Mutating a helical minibinder against a Polynucleobacter ferredoxin-type protein

The surface that the binder covers runs from a largely nonpolar helix near the target's amino terminus across a group of cysteine-rich loops, with charged residues at its edges. The target is a 2Fe-2S ferredoxin-type domain-containing protein from Polynucleobacter, and the binder is a 90-residue minibinder that meets it with the first two of its three helices.

Target sequence: MDQKRWAAIAAHSLCGVRQKVNNISSSDSEELVIEVQSTGQKISVTRSESIIDALARSGIDIPTSCQSGLCGTCKTRYINGDIEHGDCILSDDEHQEYLTPCISHIRSGTLVLDL

Starting binder sequence: DNPYYYYYFLLEDFPSMFRAARDYLKRSKNKRRRRQVFENTRDSFPKLLEKFQKVVDESEGEEKKILKKILKIFKRRAKRNEKELKRLLN

Here is the predicted structure of the unmutated complex.
Amino acid sequence: MDQKRWAAIAAHSLCGVRQKVNNISSSDSEELVIEVQSTGQKISVTRSESIIDALARSGIDIPTSCQSGLCGTCKTRYINGDIEHGDCILSDDEHQEYLTPCISHIRSGTLVLDL
Amino acid sequence: DNPYYYYYFLLEDFPSMFRAARDYLKRSKNKRRRRQVFENTRDSFPKLLEKFQKVVDESEGEEKKILKKILKIFKRRAKRNEKELKRLLN
């Protein structure tokens, strides 16, 4: 019962100061889109839906993760995108080219994934 | 604060990272993606170890002794998990 909560406390500590990056998306009706580069497939995403869930419902298989921000298993290269990164395992340099779709969010516009 | 929180991390969160990769390697036939998942998972282990080492370095006394034991377990399990994933990749 409490073991999962205790593990989460440790995970948060290991992440360090992953503090509030203001997650303020542009309000309103901005359309968020994922484009799969290999096929040109475009997937509309709502703000309430995670990147990994949108990919899953579209038949694109990627590994799920623990959502602790400490796992790089789902790391995916992106070509273009305005991304709020939620992980604490990728470096700032890596964030220029990679994201973790299980915990990252599209701020605005189109995310083009190298899938 | 309580070093045993990190022991529960090794029991709960760390295995789920391994299972995510293992399960993907078992179900996917996409060779490029399977290798990417293995490499991403393998490469995260030393990064997580580095974060854990900082926690140990910043601790003192009995807490530090306990955290060192937990770190040793983490290193051993990470090495074992990588070997298992590599076997599945092939």
């Amino acid at each position: 019962m409490d073991q999962k909560r205790w593990a989460a406390i440790a995970a948060h500590s290991l992440c360090g100061v992953r503090q509030k990056v203001n997650n303020i998306s542009s309000s309103d009706s901005e359309e968020l889109v994922i484009e799969v580069q290999s096929t040109g497939q475009k997937i509309s995403v709502t703000r309430s839906e995670s990147i990994i869930d949108a990919l899953a419902r579209s038949g694109i298989d990627i590994p799920t993760s623990c959502q602790s921000g400490l796992c790089g298993t789902c790391k995916t290269r992106y070509i273009n995108g305005d991304i709020e990164h939620g992980d604490c395992i990728l470096s700032d340099d890596e964030h220029q080219e990679y994201l973790t779709p299980c915990i990252s969010h599209i701020r605005s516009g189109t995310l083009v994934l190298d899938l | 604060d309580n070093p045993y929180y990190y022991y529960y991390f090794l029991l709960e969160d760390f295995p789920s990272m391994f299972r995510a990769a293992r399960d993907y390697l078992k179900r996917s036939k996409n060779k490029r993606r399977r290798r990417q998942v293995f490499e991403n998972t393998r490469d995260s282990f030393p990064k997580l170890l580095e974060k854990f080492q900082k926690v140990v370095d910043e601790s003192e006394g009995e807490e530090k002794k306990i955290l060192k034991k937990i770190l040793k377990i983490f290193k051993r399990r990470a090495k074992r998990n990588e070997k298992e994933l590599k076997r599945l990749l092939n």

All structures and outcomes here are computed, and none has been tested by experiment. Each variant is compared with the parent sequence, meaning the best design so far, and mutations always refer to the binder.

The variant Asp13Glu+Ala21Lys+Leu48Met+Lys51Arg is predicted to bind much more weakly. In the first helix, Glu13 reaches far enough to hydrogen-bond with target Ser65 and Cys66, and Lys21 lies against target Thr73. In the second, position 48 loses its packing on target Leu70, and Arg51 keeps only a hydrogen bond to the target's Cys88 backbone. The binder shifts, suggesting that new polar contacts compensate poorly for lost packing.

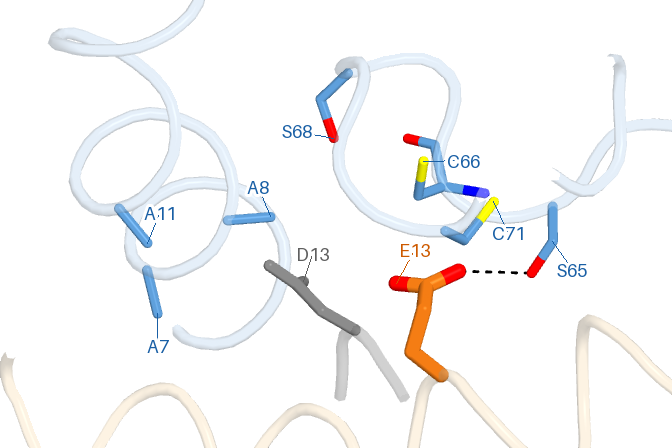
Asp13Glu near target Ser65, Cys66 and Ser68, with the old side chain gray, the new one orange and target residues blue. Here and below, any dashes link polar atoms that lie close in one sampled model; the text goes by what most predictions agree on, which may be fewer bonds.

Tyr8Ser+Ala20Leu+Ala21Ser+Tyr24Thr is predicted to be very harmful, and no reliable complex emerges. In the parent sequence, Tyr8 rests on target Gln3, Trp6 and Ala7, while Tyr24 covers target Asp61, Ile62 and Pro63. Small hydroxyl side chains probably cannot replace these broad rings, although the alanine mutations may also contribute.

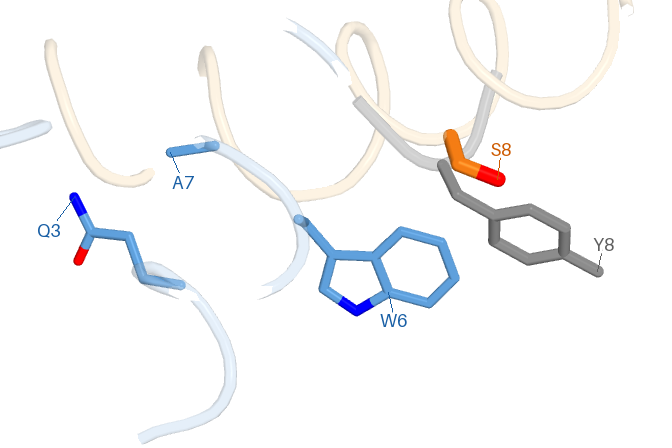
Tyr8Ser beside target Gln3, Trp6 and Ala7.

With Glu12Val+Arg32Val+Lys51Tyr, predicted binding is far weaker, and the binder's placement is uncertain. Glu12 ordinarily contacts target Ala7, and Arg32 only grazes the target's carboxyl end. Lys51 has more to lose: it lies along target Leu14, Leu70 and Cys88 and hydrogen-bonds to the Cys88 backbone, a dual role that a rigid ring may be unable to fill.

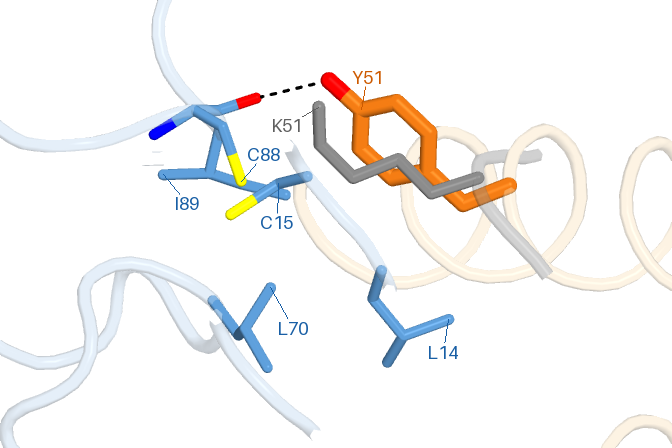
Lys51Tyr among target Leu14, Leu70 and Cys88.

Phe9Leu+Ala20Phe+Arg27Lys+Phe52Met is also predicted to be severely harmful, yielding no dependable model. Both original phenylalanines touch target Leu14, Phe9 also meets target Ala11 and Leu70, and Arg27 forms a salt bridge with target Asp61. Their replacements conserve greasiness or charge but alter shape, while Phe20 may crowd the target loop around Pro63.

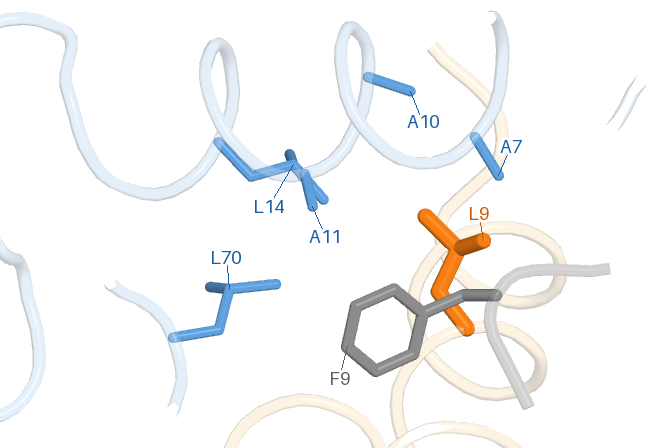
Phe9Leu facing target Ala11, Leu14 and Leu70.

Asp13Ile+Leu48Ile+Arg76Lys is predicted to be harmless, leaving binding about unchanged. Where Asp13 only brushes the target, Ile13 settles against target Ser65, Cys66 and Cys71. Position 48 trades target Leu70 for Cys71, and position 76, in the third helix, has no steady contact. Contacts of binder Tyr8 and Glu12 with target Ala7 disappear, perhaps offsetting the gains. The parent sequence is retained.

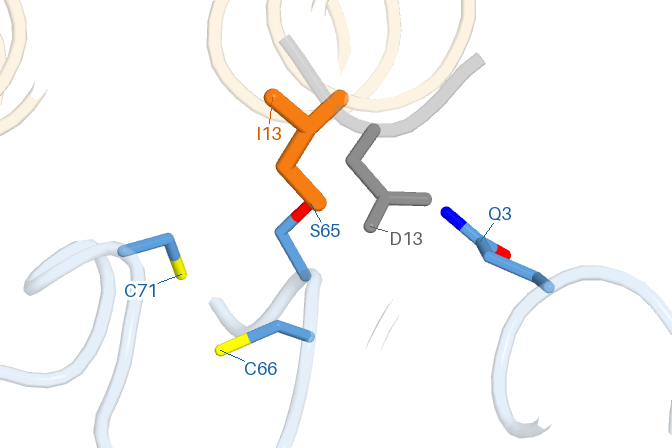
Asp13Ile near target Ser65, Cys66 and Cys71, with the old binder laid onto the new pose.

Much weaker binding is predicted for Tyr5Arg+Tyr8Ile+Lys51Asp, which cannot be placed with confidence. It removes both tyrosines that lie on target Trp6, one of which, Tyr5, also covers target Ile9. Asp51 is probably too short to reproduce the lysine's packing, and its carboxylate cannot donate a hydrogen bond to a backbone carbonyl.

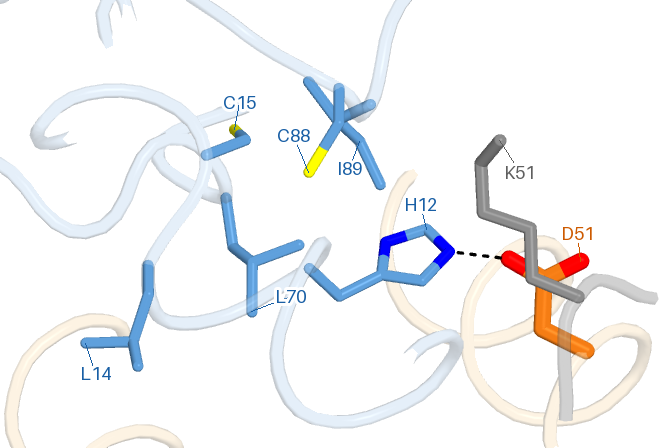
Lys51Asp near target Leu14, Leu70 and Cys88.

The combination Ala20Val+Arg27Glu+Asn40Leu is predicted to be strongly harmful, with no trustworthy bound structure. Glu27 would put a negative charge where arginine pairs with target Asp61. Leu40 lacks the amide through which asparagine bonds to the target's Lys75 backbone, and Val20 adds bulk beside target Pro63 and Thr64. Any of these could be responsible.

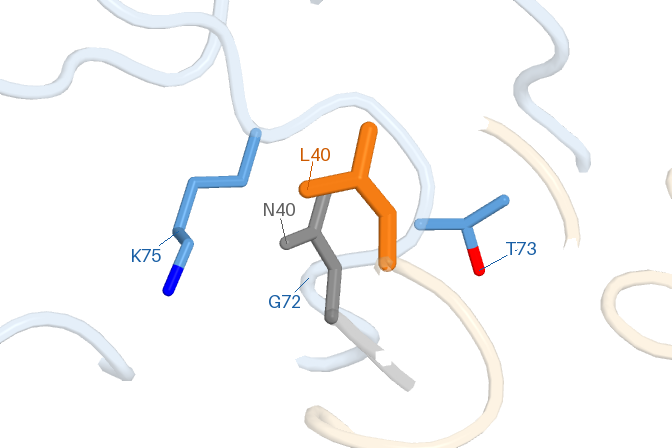
Asn40Leu beside target Gly72, Thr73 and Lys75.

Phe9Gly+Glu12Gln+Lys51Asp is predicted to bind far more weakly and finds no convincing position. Glycine removes the ring that covers target Ala11, Leu14 and Leu70 and tends to destabilize helices. With Lys51 also replaced, the two target leucines stand to lose cover from both binder helices, which probably matters more than the mild change at position 12.

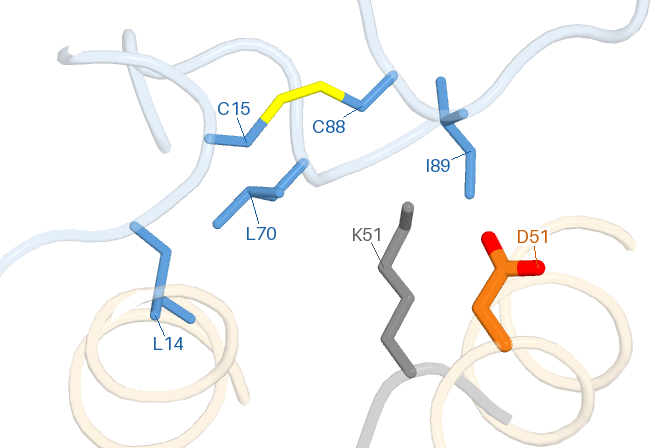
Lys51Asp shown with target Leu14, Cys15, Leu70, Cys88 and Ile89.

For Tyr6Gln+Met17Lys+Asn40Tyr, the predicted harm is again large and the complex unresolved. Tyr6 normally spans target Ala10, Ser13 and Leu14 and hydrogen-bonds to the serine, and glutamine offers less surface for this. Lys17 would bring a charge to where methionine lies on target Cys71, and Tyr40 may be too large for the asparagine's site.

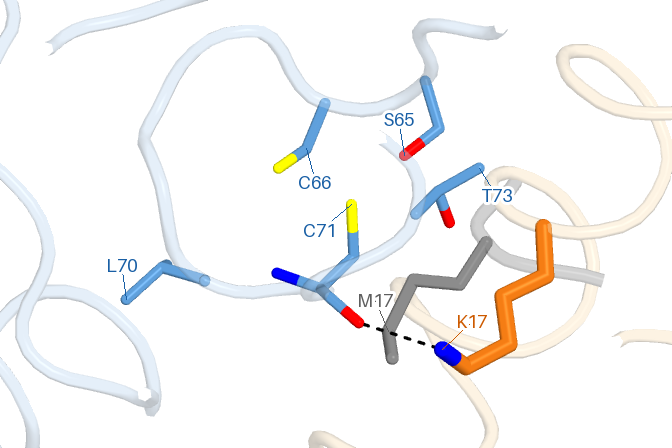
Met17Lys near target Ser65, Cys71 and Thr73.

Asn2Leu+Asp13Leu+Leu48Ile is predicted to bind more tightly and becomes the parent sequence. Leu2 now skims target Ile9, Leu13 lightly touches target Ser65, Cys66, Leu70 and Cys71, and Ile48 moves its packing from target Leu70 to Cys71. Binder Phe9 extends onto target Ala7 and Ala10, and the binder's Met17 backbone bonds to target Ser65. Removing a charge beside this nonpolar patch is plausibly favorable, but the earlier variant with Ile13 and Ile48 is neutral, so neither that removal nor Ile48 clearly explains the gain.

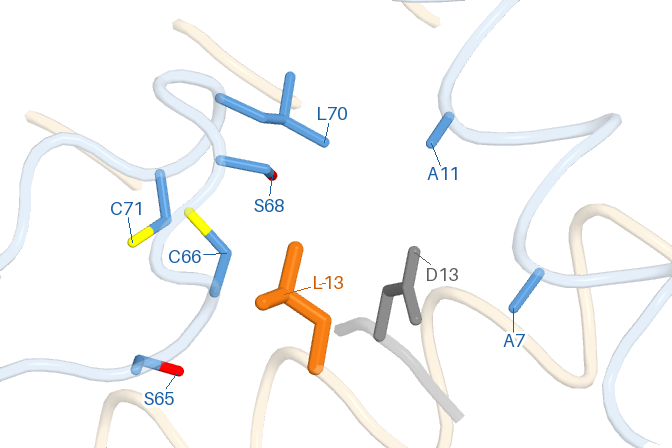
Asp13Leu near target Ser65, Cys66, Leu70 and Cys71.

On this background, Ala20Tyr+Asn40Asp+Val55Ile is predicted to be very harmful and gives no reliable pose. Ala20 sits close to target Pro63, Thr64 and Thr73, where a ring may not fit. Asp40 keeps the asparagine's shape but loses its hydrogen-bond donor, potentially breaking the link to the target's Lys75 backbone. Val55 has only marginal contact with target Ser13 and Leu14.

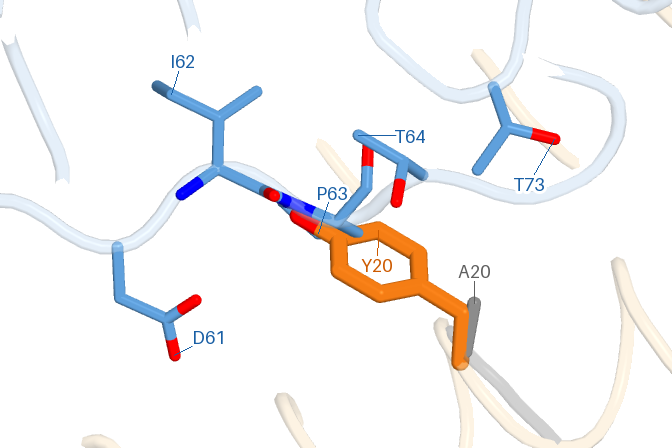
Ala20Tyr near target Pro63, Thr64 and Thr73, with the variant laid onto the earlier design's pose.

A steep fall in binding is predicted for Tyr6Val+Asn40Trp+Ser44Gln, whose placement is likewise uncertain. Valine cannot make the hydrogen bond of Tyr6 to target Ser13. Asn40 and Ser44 bond to the target backbone at Lys75 and Cys71, respectively, and larger side chains may prevent so close an approach.

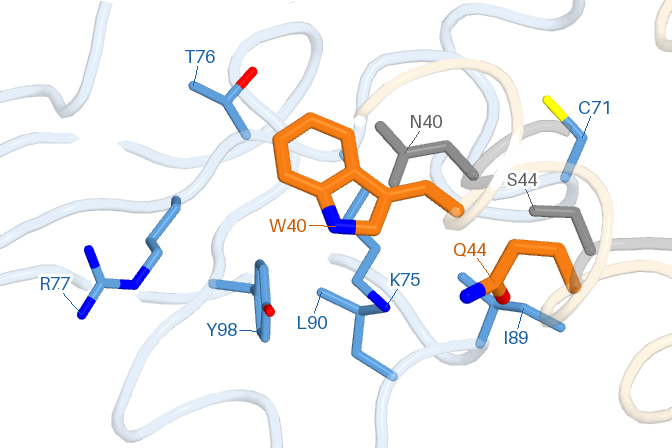
Asn40Trp and Ser44Gln near target Cys71, Lys75 and Ile89.

Phe45Tyr+Glu50Lys+Glu58Lys+Lys86Leu is predicted to be helpful, and all four mutations are carried forward. None of these positions, in the second and third helices, touches the target steadily before or after. Elsewhere, binder Arg32, Asn40 and Lys47 gain hydrogen bonds to the target backbone at Asp114, Thr73 and Ile89, respectively. An indirect effect on helix packing or overall charge is possible, but the contacts do not establish a cause.

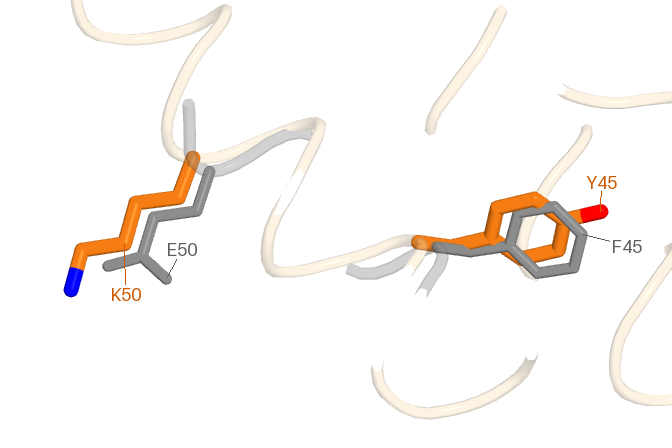
Phe45Tyr and Glu50Lys, with no target residue close enough to be drawn.

Glu12Ile+Leu13Lys+Met17Glu+Lys51Arg is predicted to bind much more weakly than this new parent sequence. Ile12 leaves target Trp6 for Gln3, Lys4 and Ala7. Lys13 and Glu17 hydrogen-bond to target Cys66 and Ser68, respectively, and Arg51 adds bonds to the target's Leu14 and Cys15 backbone. However, position 51 loses target Leu70, and binder Phe9 loses target Trp6, Ala7 and Ala10. Lost packing and the cost of burying charges may outweigh the new bonds.

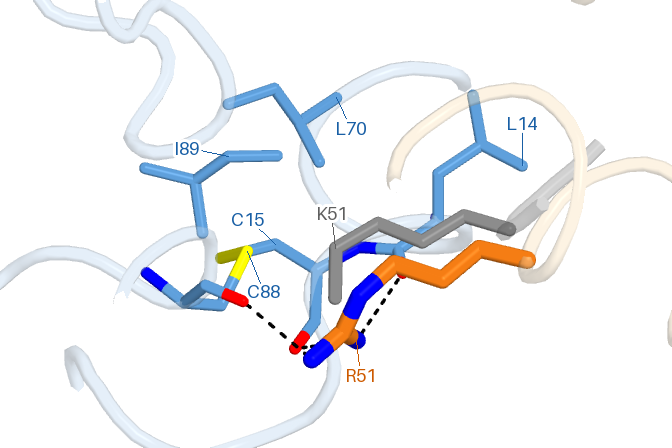
Lys51Arg among target Leu14, Cys15, Leu70 and Cys88.

The prediction for Tyr5Trp+Ile48Trp+Val55Trp is one of substantial harm. Trp5 loses the tyrosine's hold on target Trp6 and Ile9, Trp55 finds no steady partner, and Trp48 leaves target Cys71 for Leu70 and Ile89. Binder Tyr6 also parts from target Ala10 and Ser13, suggesting that the added bulk pushes the binder off the target's helix.

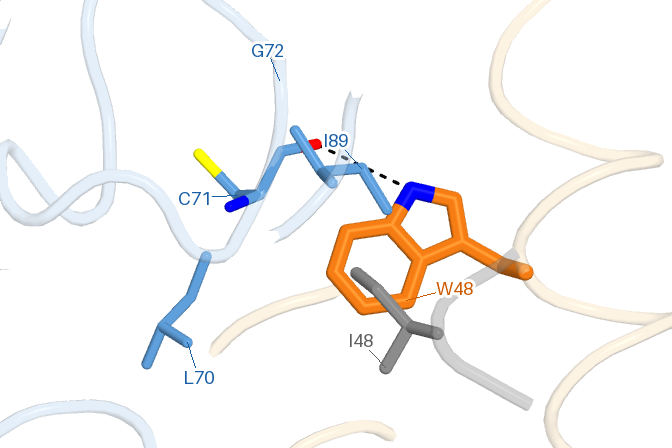
Ile48Trp near target Leu70, Cys71 and Ile89.

Ser16Asn+Ala20Asn+Ile48Leu is predicted to bind more weakly, though less drastically. Asn16 loses the serine's hydrogen bond to target Ser65, as does the binder's Met17 backbone, while Asn20 forms bonds to target Thr64 and Ser65. Leu48 turns from target Cys71 to Leu70 and Ile89. The result is consistent with a preference for Ile48, without isolating it.

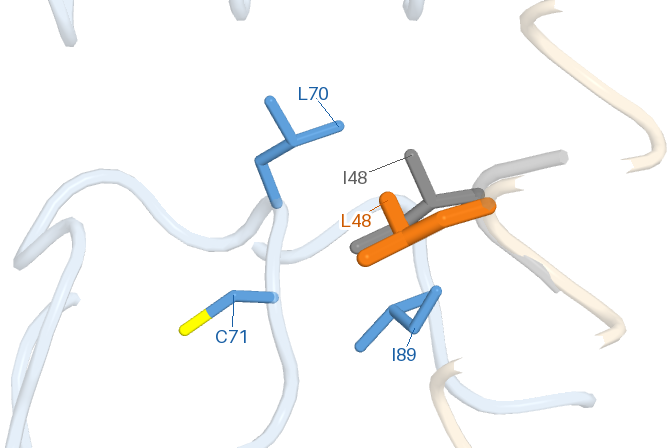
Ile48Leu beside target Leu70, Cys71 and Ile89.

Ser16Asn+Ala20Asn+Arg32Lys+Asn81Phe is predicted to be markedly harmful. Asn20 again bonds to target Ser65 as position 16 lets go, and Phe81 stays clear of the target. Lys32 keeps the arginine's charge but loses both its salt bridge and its hydrogen bond to target Asp114, and the binder shifts. Since Ile48 is intact here, the asparagine pair may contribute to both losses.

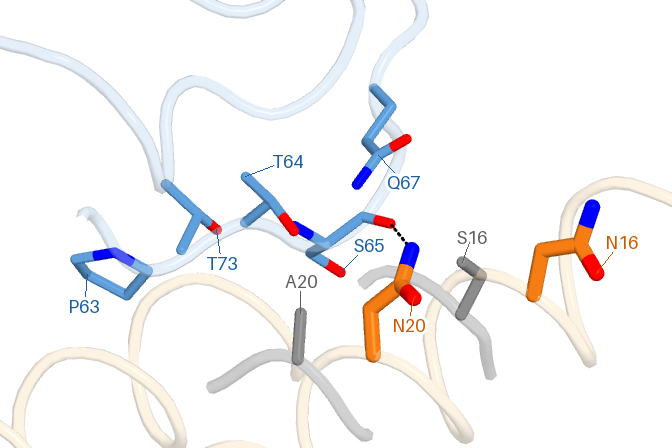
Ala20Asn and Ser16Asn near target Pro63, Thr64 and Ser65.

Weaker binding is predicted for Met17Thr+Tyr24Trp+Gln36Tyr. Thr17 preserves the methionine's contacts with target Ser65 and Cys71. Trp24 adds a hydrogen bond to the target's Asp61 backbone, and Tyr36, replacing a scarcely engaged glutamine, packs against target Lys75 and Tyr98. Tyr36 also bonds to the Lys75 backbone, perhaps displacing binder Asn40, which loses that bond. Binder Arg32 loses its bond to the target's Asp114 backbone as well.

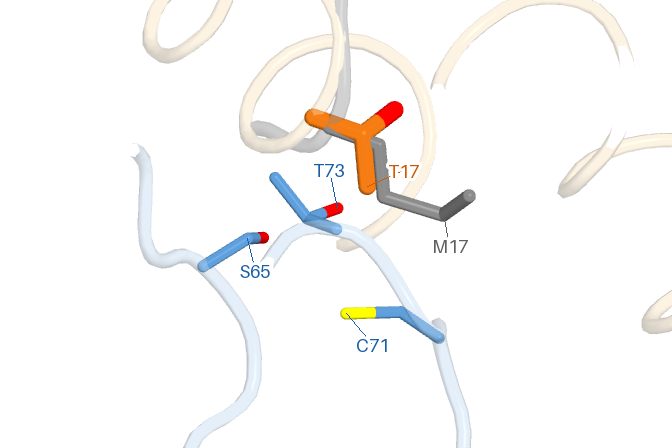
Met17Thr near target Ser65, Cys71 and Thr73.

The best design overall therefore carries Asn2Leu+Asp13Leu+Phe45Tyr+Leu48Ile+Glu50Lys+Glu58Lys+Lys86Leu. It is predicted to bind much more tightly than the starting sequence, through a confidently modelled interface.

Final binder sequence: DLPYYYYYFLLELFPSMFRAARDYLKRSKNKRRRRQVFENTRDSYPKILKKFQKVVDKSEGEEKKILKKILKIFKRRAKRNEKELLRLLN

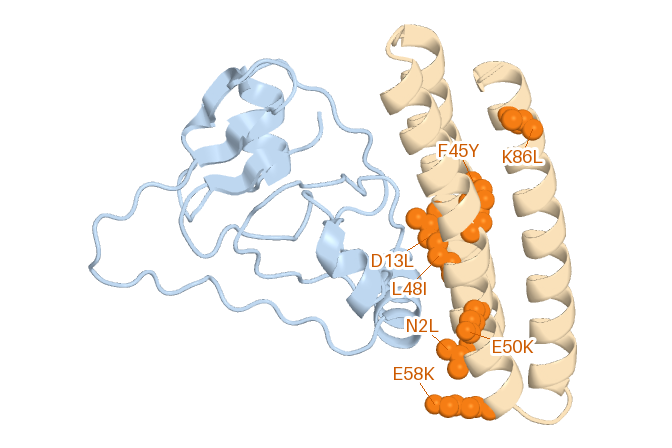
The whole final complex, with the target pale blue, the binder pale orange and side chains that differ from the start as orange spheres.

Because every variant combines mutations, preferences at single positions remain inferences. The predictions favor aromatic cover for the target's helix from Trp6 to Leu14, supplied by binder Tyr5, Tyr6, Tyr8, Phe9 and Phe52, and for target Pro63, supplied by Tyr24. Around target Leu70 and Cys71 they favor medium-sized nonpolar side chains, namely binder Leu13, Met17 and Ile48. Along the target loops, small residues appear best: Ala20 for a close approach, and Ser16, Asn40 and Ser44 for hydrogen bonds to target Ser65 and the backbone from Cys71 to Lys75.

At the edges, the predictions favor binder Arg27, Arg32 and Lys47 opposite target Asp61, Asp114 and Glu94, respectively, and Lys51 for its combined packing and hydrogen bonding at target Cys88. They argue against stripping the aromatic rings, placing charges at binder positions 13 and 17, enlarging position 20, replacing Asn40 or Lys51, and adding bulk or hydrogen bonds at the expense of existing contacts.